# Side-chain swaps in a minibinder for a Faecalibaculum CpXC protein

The target is a CpXC domain-containing protein from Faecalibaculum, possibly a single domain of it: MKERLFEMECPGCGHSFQIKRDTWLTAGSGRKEMIRSGAWFRHRCSRCGLVFSMVHPFLYRNHAKGYIAVLSPTGSLPEITEEKTVVMARDPDAFCELVRILDNGLQPARIQGIRDALRDKTGRQALRYETAGEGILWFFDANGSLAVKDPG

The starting binder has 86 residues: SEREIVEAALRYFIRRAKRNGLSPEELERMVKNLPVVDLDDDDDEIDLEKDEFLEDLLDWVRNHGDVEEVVEEMEELLEFLEDLRR

Structure prediction before any mutation:
């Protein structure tokens, strides 16, 4: 049940392939940086070389931070009572962003609100939260980083 | 203060370089083009490229291609700036 076989299709060339994936991990599994960076979901197509994010159901639990994050492409969220904080995303980029927010001890609604304001102000619609430190919140997109004075 | 933001930026650059690598070219782009936004203030522009210490860092970086040496230089600059605040 932890490991499942998924059938995937390369979005660049249409190549179909099968891959076995763990459908859940914990923070103690040694994969924390892979999850936060998105590397866990990255795959290089063997036919055309395109690097893309694999989309599949996935659950990540961080006991020390008290949350469960769920990647649910269909939007289905089963009842989860093991943690007080349960969050869900439908795609890997949003999922990994939630994990980065929660690992920094921040509230998703607050950070997502700041992100949305930044997107509106700058026009950079793909901005995502990266990290925080020294009173600064750091966001990124394909074009680079952006720093925000943390309003509070 | 602008000094505190420069220090915060240096810490971010160091952390990023250690985790994912940060080429001298990427560092220069970040210093020259990193927006620093204050959502509560209409004056939300701090131009990192005008900071004299970061300018000196970039001059040094242009002659070096070794990421570890760039990280060490940034760490020395950060320590120097912290000492100035004492």
């Amino acid at each position: 049940m932890k490991e499942r076989l998924f059938e995937m299709e390369c979005p660049g060339c249409g190549h179909s392939f099968q891959i076995k994936r763990d459908t859940w991990l914990t923070a103690g599994s040694g994969r924390k940086e892979m999850i936060r960076s998105g590397a866990w979901f990255r795959h290089r197509c063997s036919r055309c070389g395109l690097v893309f994010s694999m989309v599949h159901p996935f659950l990540y639990r961080n006991h020390a931070k008290g949350y469960i994050a769920v990647l649910s492409p269909t939007g289905s969220l089963p009842e989860i009572t093991e943690e007080k904080t349960v969050v869900m995303a439908r795609d890997p980029d949003a999922f990994c962003e939630l994990v980065r927010i929660l690992d920094n001890g921040l509230q998703p609604a607050r950070i997502q609100g700041i992100r949305d304001a930044l997107r509106d102000k700058t026009g950079r619609q793909a901005l995502r939260y990266e990290t925080a430190g020294e009173g600064i919140l750091w966001f990124f997109d394909a074009n680079g980083s952006l720093a925000v004075k943390d309003p509070g | 203060s602008e000094r505190e933001i420069v220090e915060a930026a240096l810490r971010y650059f160091i952390r990023r370089a250690k985790r994912n690598g940060l080429s001298p070219e990427e560092l220069e782009r970040m210093v020259k083009n990193l927006p620093v936004v204050d959502l509560d203030d209409d004056d939300d522009e701090i131009d990192l490229e005008k900071d004299e210490f970061l300018e000196d860092l970039l001059d040094w970086v242009r002659n070096h291609g070794d990421v570890e040496e760039v990280v060490e230089e940034m760490e020395e600059l950060l320590e120097f700036l912290e000492d100035l605040r004492r």

The site centers on target strands carrying Glu130, Trp138 and Ser145 through Lys149, with Glu134 in an adjoining loop and Ala117, Leu118 and Lys121 on a nearby helix. The binder meets it with its first helix and a later loop.

Every structure and verdict here comes from computation, not from measured binding. All swaps are in the binder, and each design is built on and compared with the reference, the best design so far.

## Tyr12 to Phe and Val37 to Thr

Are these swaps neutral for binding?

Prediction: No, they are highly detrimental, leaving no reliable pose. In the reference, helix residue Tyr12 hydrogen-bonds to target Glu130 and Ser145, while loop residue Val37 rests against target Leu118, Lys121 and Leu146. Phe lacks the hydroxyl, and Thr brings polarity to a greasy patch. Either could be responsible.

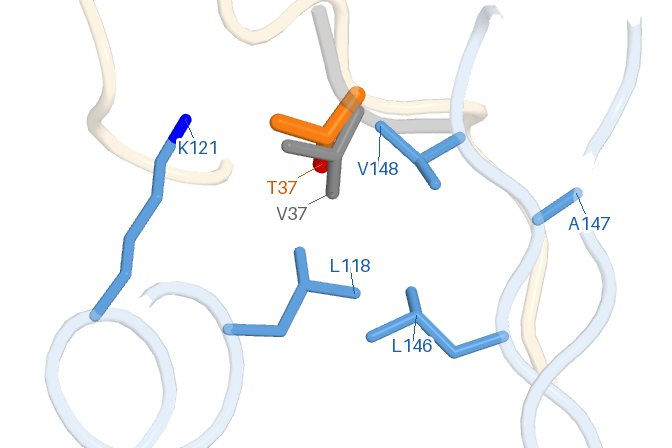
Val37 to Thr near target Leu118, Lys121 and Leu146, with the old side chain gray, the new one orange and target residues blue. In every panel, a dashed line is a polar contact in that particular model; the text goes by what most predictions agree on, which may be fewer bonds.

## Tyr12 to Gln

Could this swap weaken the interaction?

Prediction: Yes, it likely weakens it greatly, and the binder cannot be placed with confidence. Besides hydrogen bonding, Tyr12 lies against target Thr131 and Trp138. Gln is polar too, but probably lacks the reach and flat surface to do both jobs.

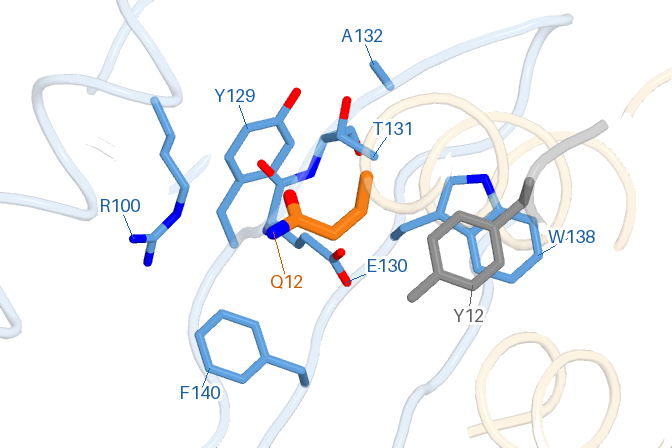
Tyr12 to Gln, overlaid on the earlier pose, near target Glu130, Thr131 and Trp138.

## Asp44 to Tyr

Is this variant a weaker or stronger partner?

Prediction: Much stronger, it appears. Asp44, in the binder's loop, has no lasting target contact, whereas Tyr44 leans on target Lys149, and binder Arg11 gains a salt bridge with target Glu134. An aromatic ring plausibly suits the lysine's long hydrocarbon stem. This design becomes the reference.

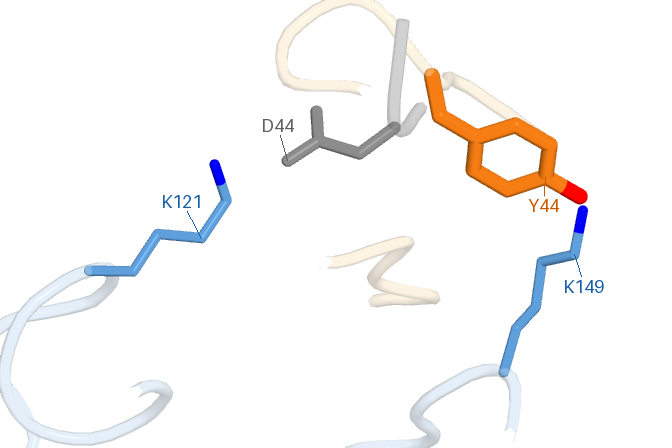
Asp44 to Tyr beside target Lys121 and Lys149.

## Ala8 to Arg

Is this variant predicted to improve on the reference?

Prediction: No, it is a large step backward, with no dependable pose. Ala8, on the first helix, grazes target Gly133, Glu134, Ile136 and Trp138. Arg might pair with the glutamate, but there is probably too little room for it.

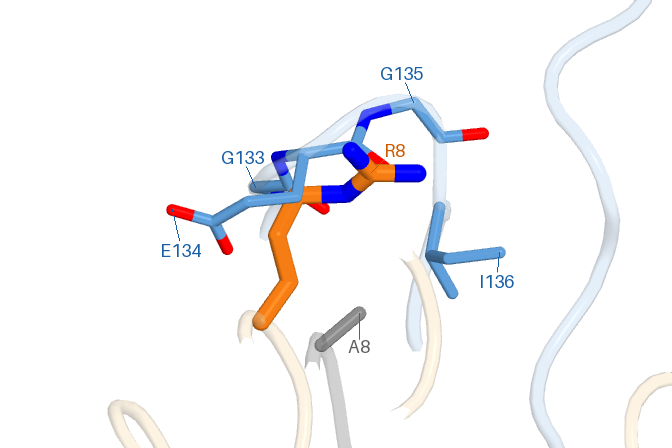
Ala8 to Arg, overlaid on the earlier pose, near target Gly133, Glu134 and Ile136.

## Leu34 to Arg

Is it fair to say that this variant outperforms the reference?

Prediction: No, it underperforms badly, and its placement is uncertain. Loop residue Leu34 nestles against target Trp138, Ser145 and Leu146. This largely nonpolar surface likely prefers a compact hydrophobic side chain to a long, charged one.

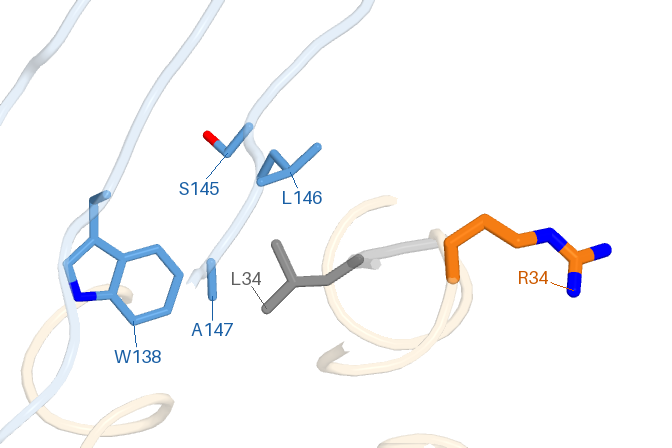
Leu34 to Arg, overlaid on the earlier pose, near target Trp138, Ser145 and Leu146.

## Tyr12 to Arg and Asp38 to Glu

Does this pair leave binding unchanged?

Prediction: No, it is very harmful, and no trustworthy pose emerges. Arg replaces the ring that lies on target Trp138. Glu keeps the charge with which loop residue Asp38 pairs with target Lys149, but lengthens the side chain. Losing Tyr12 may be enough, though the effects are not separated.

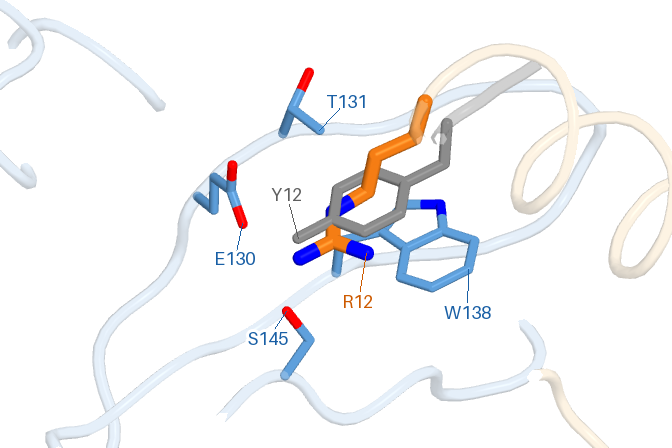
Tyr12 to Arg, overlaid on the earlier pose, near target Glu130, Trp138 and Ser145.

## Leu34 to Tyr

Might this swap loosen the hold on the target?

Prediction: Yes, probably by a wide margin. Tyr34 still touches target Trp138 and reaches Ala147, but gives up Ser145 and Leu146. Next door, binder Pro35 loses its packing on target Leu146 and its backbone hydrogen bond with Ala147. The bulkier ring seems to pry the loop off the strand.

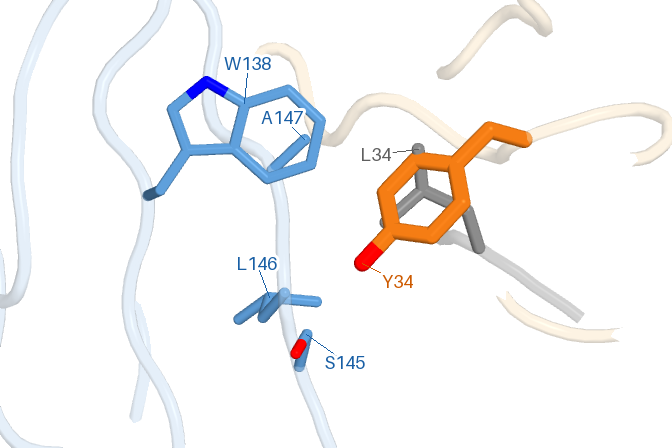
Leu34 to Tyr near target Trp138, Ser145, Leu146 and Ala147.

## Arg19 to Phe

Does this swap make a weaker or stronger partner?

Prediction: Far weaker, it appears. Arg19, on the first helix, only brushes target Glu33 and Glu130. Phe19 settles against Glu33 and binder Arg15 gains a salt bridge there, but Tyr12 loses its hydrogen bond to target Glu130. A positive charge may suit this acidic neighborhood better than a ring.

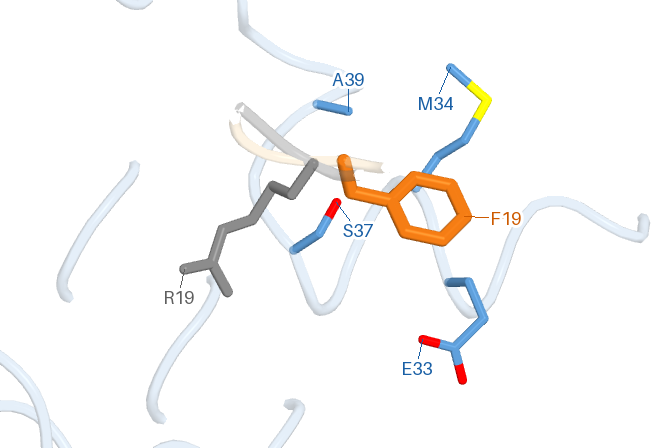
Arg19 to Phe, with the old binder overlaid on the new pose, near target Glu33, Met34 and Ser37.

## Ile5 to Val and Val37 to Ala

Is this design expected to be an improvement?

Prediction: No, it falls far behind and has no convincing pose. Helix residue Ile5 only skims target Ile136 and Lys149, while Val37 sits firmly against target Leu118 and Leu146. Both swaps trim hydrophobic surface. The gap at position 37 is the likelier cause, but neither is tested alone.

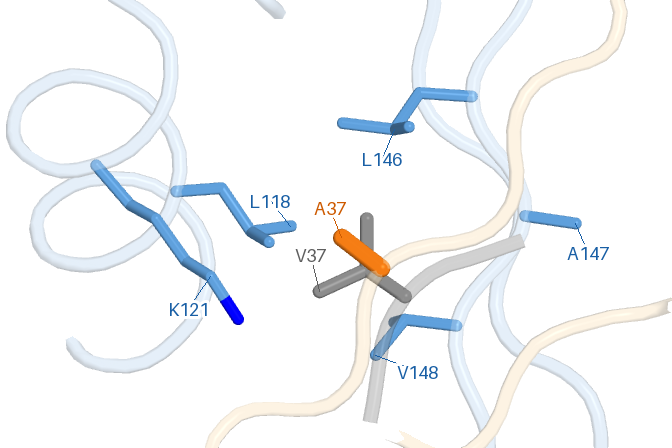
Val37 to Ala near target Leu118, Lys121 and Leu146.

## Ala9 to Glu and Leu34 to Arg

Would it be accurate to say that this pair beats the reference?

Prediction: No, it does far worse. Glu9, on the first helix, makes only glancing contact with target Trp138, as Ala did, while Arg34 abandons Trp138 and Leu146. The binder shifts, breaking Arg11's salt bridge to target Glu134 and Tyr12's hydrogen bond to target Glu130. Arg34 is already very costly alone, so Glu9's share is unclear.

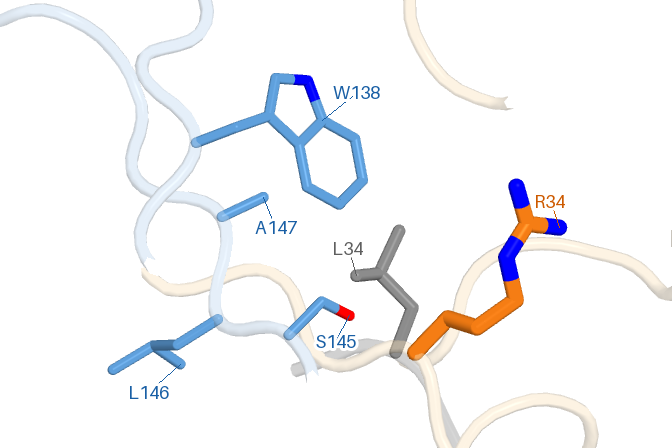
Leu34 to Arg near target Trp138, Ser145 and Leu146.

## Tyr12 to His and Val37 to Trp

Are these two swaps neutral as far as binding goes?

Prediction: No, they are severely detrimental, and the pose is unresolved. His is aromatic but may be too short to reach target Glu130 and Ser145 as Tyr does. Trp may overfill Val37's space between target Leu118 and Leu146. Their contributions cannot be told apart.

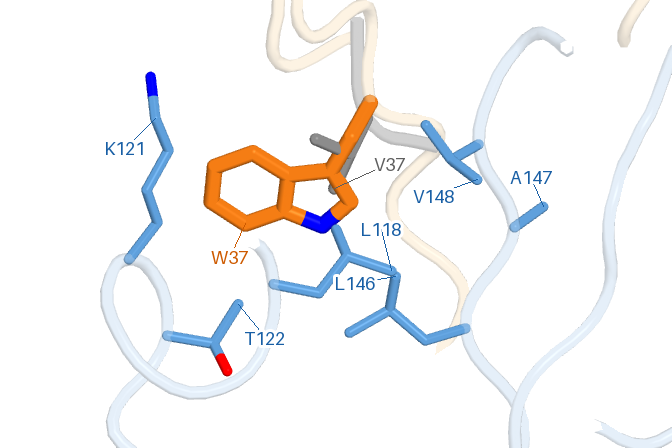
Val37 to Trp near target Leu118, Lys121, Thr122 and Leu146.

## Ala9 to Pro and Asp40 to Tyr

Could this pair weaken the interaction?

Prediction: Yes, it likely does so sharply, with no credible pose remaining. Ala9 lightly touches target Trp138, and loop residue Asp40 lightly touches target Pro151. Proline may disrupt the helix that presents Tyr12, although the bulky Tyr40 could also contribute.

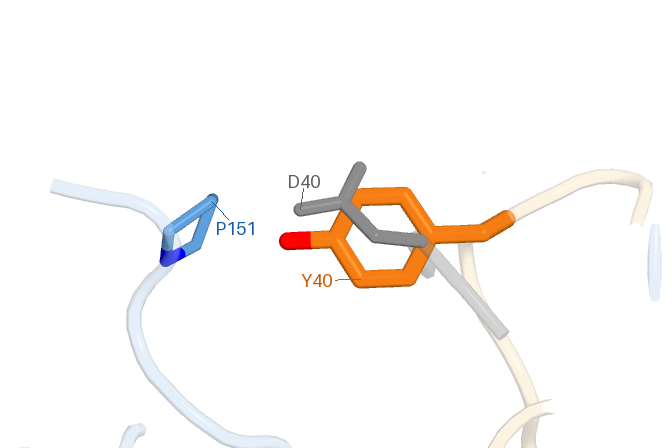
Asp40 to Tyr beside target Pro151.

## Tyr12 to Ala

Is this variant a weaker or stronger partner?

Prediction: Much weaker, it appears, and it finds no settled position. A methyl group can supply neither Tyr12's hydrogen bonds to target Glu130 and Ser145 nor its broad contact with Trp138. Together with the Gln variant, this suggests that Tyr12 anchors the helix.

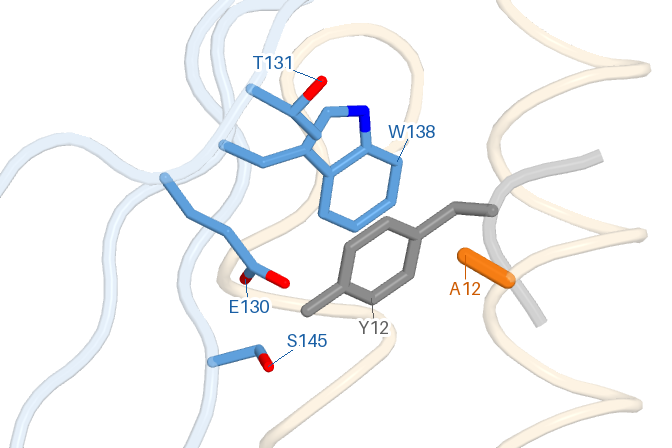
Tyr12 to Ala, overlaid on the earlier pose, near target Glu130, Trp138 and Ser145.

## Glu4 to Gln and Val37 to Ile

Is this design predicted to improve on the reference?

Prediction: Yes, it is an improvement. Helix position 4 has no regular target contact with either residue. Ile37 keeps valine's packing and its backbone hydrogen bonds with target Ala147 and Lys149, and also reaches Val148. The extra carbon plausibly fills the hydrophobic patch better, though Gln4 may help too. Both swaps join Tyr44 in the new reference.

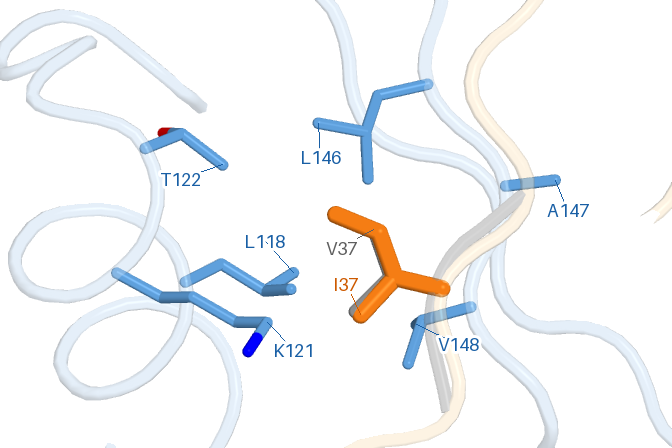
Val37 to Ile near target Leu118, Lys121, Leu146 and Val148.

## Ile5 to Thr and Pro35 to Arg

Can this variant be said to outperform the reference?

Prediction: No, it underperforms by a lot. Thr5 still grazes target Ile136 but no longer Lys149. Arg35 keeps the backbone hydrogen bond with target Ala147 but loses proline's packing on Leu146. Farther along the loop, Ile37 lets go of target Val148, and Leu39 of target Leu118. The loop seems less snug, and either swap could contribute.

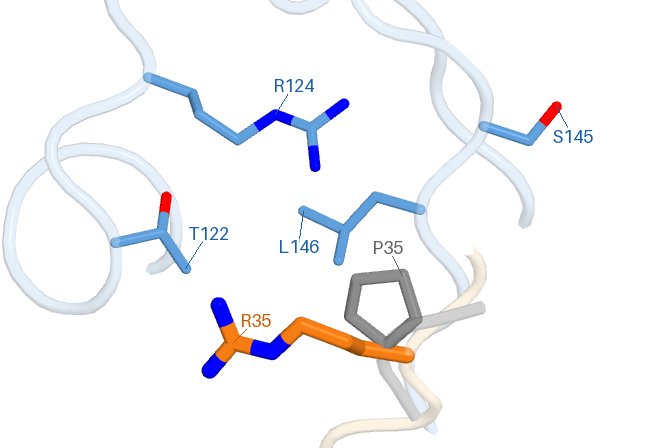
Pro35 to Arg near target Thr122, Arg124 and Leu146.

## Pro35 to Arg

Is this swap neutral on its own?

Prediction: No, it is detrimental. Again the backbone bond to target Ala147 survives while the contact with Leu146 disappears. Proline likely offers both a nonpolar surface and a stiffer loop. The loss is smaller than in the previous design, suggesting that Thr5 adds harm there.

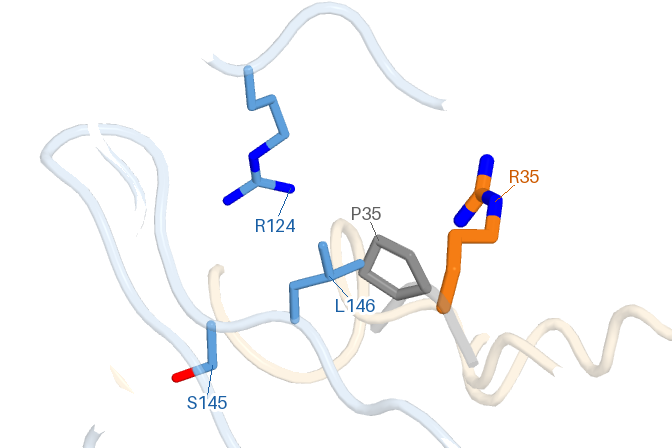
Pro35 to Arg near target Arg124, Ser145 and Leu146.

## Asp40 to Glu

Could this swap weaken binding?

Prediction: Yes, it likely weakens it substantially. Both residues just brush target Pro151, yet the binder moves. Ala8 and Ala9 come to rest on target Trp138, while Arg11 loses its salt bridge to target Glu134 and Tyr12 its hold on target Glu130. The local contacts do not explain the shift.

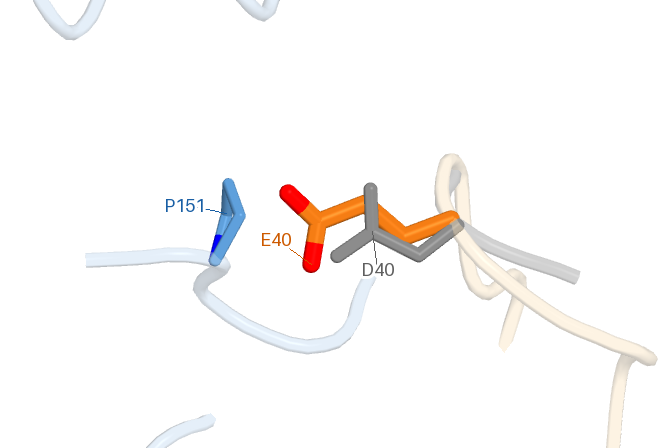
Asp40 to Glu beside target Pro151.

## Arg11 to Lys

Does this swap give a weaker or stronger partner?

Prediction: A far weaker one, it appears. Helix residue Arg11 forms a salt bridge with target Glu134, but Lys11 keeps no steady contact. The pose changes, and binder Leu34 and Pro35 come away from target Leu146. Charge alone seems insufficient, and arginine's longer reach and forked tip may be needed.

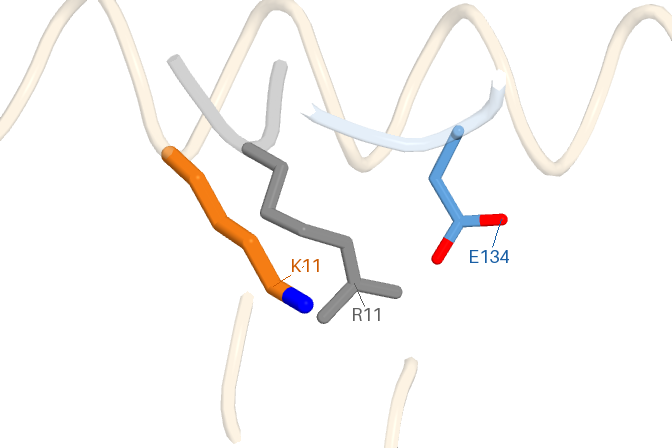
Arg11 to Lys beside target Glu134.

## Glu7 to Ile

Is this variant expected to be an improvement?

Prediction: No, it is a big step backward. Neither residue at this helix position holds a target contact, yet the binder repositions, separating Arg11 from target Glu134 and Tyr12 from target Glu130. The effect is presumably indirect, and the contacts leave its cause open.

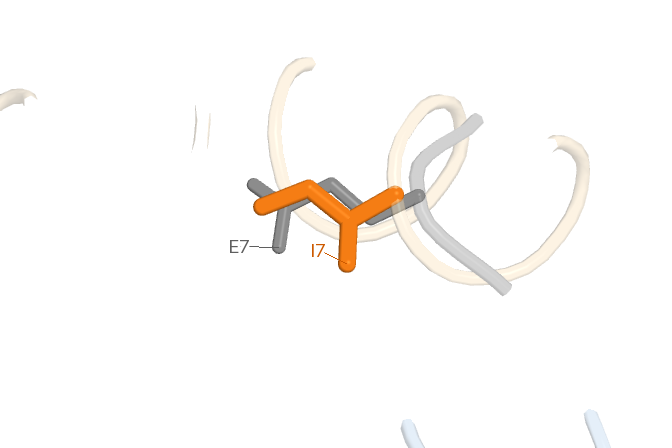
Glu7 to Ile, with the old binder overlaid on the new pose and no target residue close enough to draw.

## The final design

The best design carries Glu4 to Gln, Val37 to Ile and Asp44 to Tyr. It is predicted to bind far better than the start, with a confidently modelled interface.

Its sequence is: SERQIVEAALRYFIRRAKRNGLSPEELERMVKNLPVIDLDDDDYEIDLEKDEFLEDLLDWVRNHGDVEEVVEEMEELLEFLEDLRR

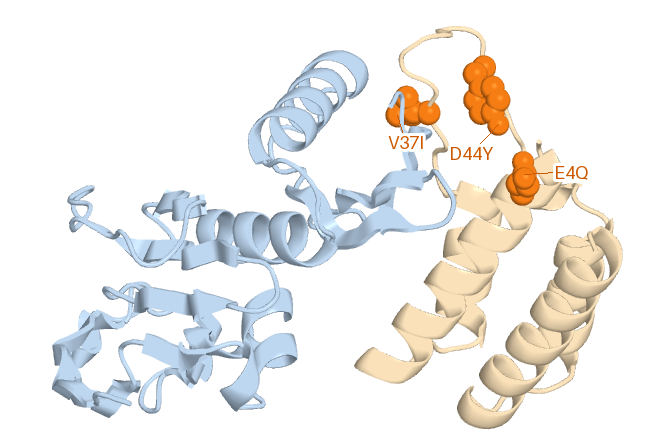
The final complex, with the target pale blue, the binder pale orange and side chains that differ from the start as orange spheres.

## What this target wants from a binder

On the binder's first helix, the predictions favor Tyr12, which combines packing on target Trp138 with hydrogen bonds to Glu130 and Ser145. Around it, they favor a small Ala8, Arg11 paired with target Glu134, and Arg19, which pairs with target Glu33 in the final model. Arg16 adds a hydrogen bond to target Ser145.

In the binder's loop, they favor modestly sized nonpolar residues along the target's Ser145 to Lys149 strand: Leu34, Pro35, Ile37 and Leu39, with backbone hydrogen bonds from positions 35 and 37. Ile37's advantage is inferred from a paired swap. The target's lysines are met by Asp38 and the Tyr44 ring at Lys149, and by Asp42 at Lys121.

The predictions argue against replacing Tyr12, putting Arg at positions 8, 34 or 35, or placing Tyr at 34 or Phe at 19. Even Arg11 to Lys, Asp40 to Glu and Glu7 to Ile displace the modelled binder, so neither similar chemistry nor a lack of direct contact makes a swap safe.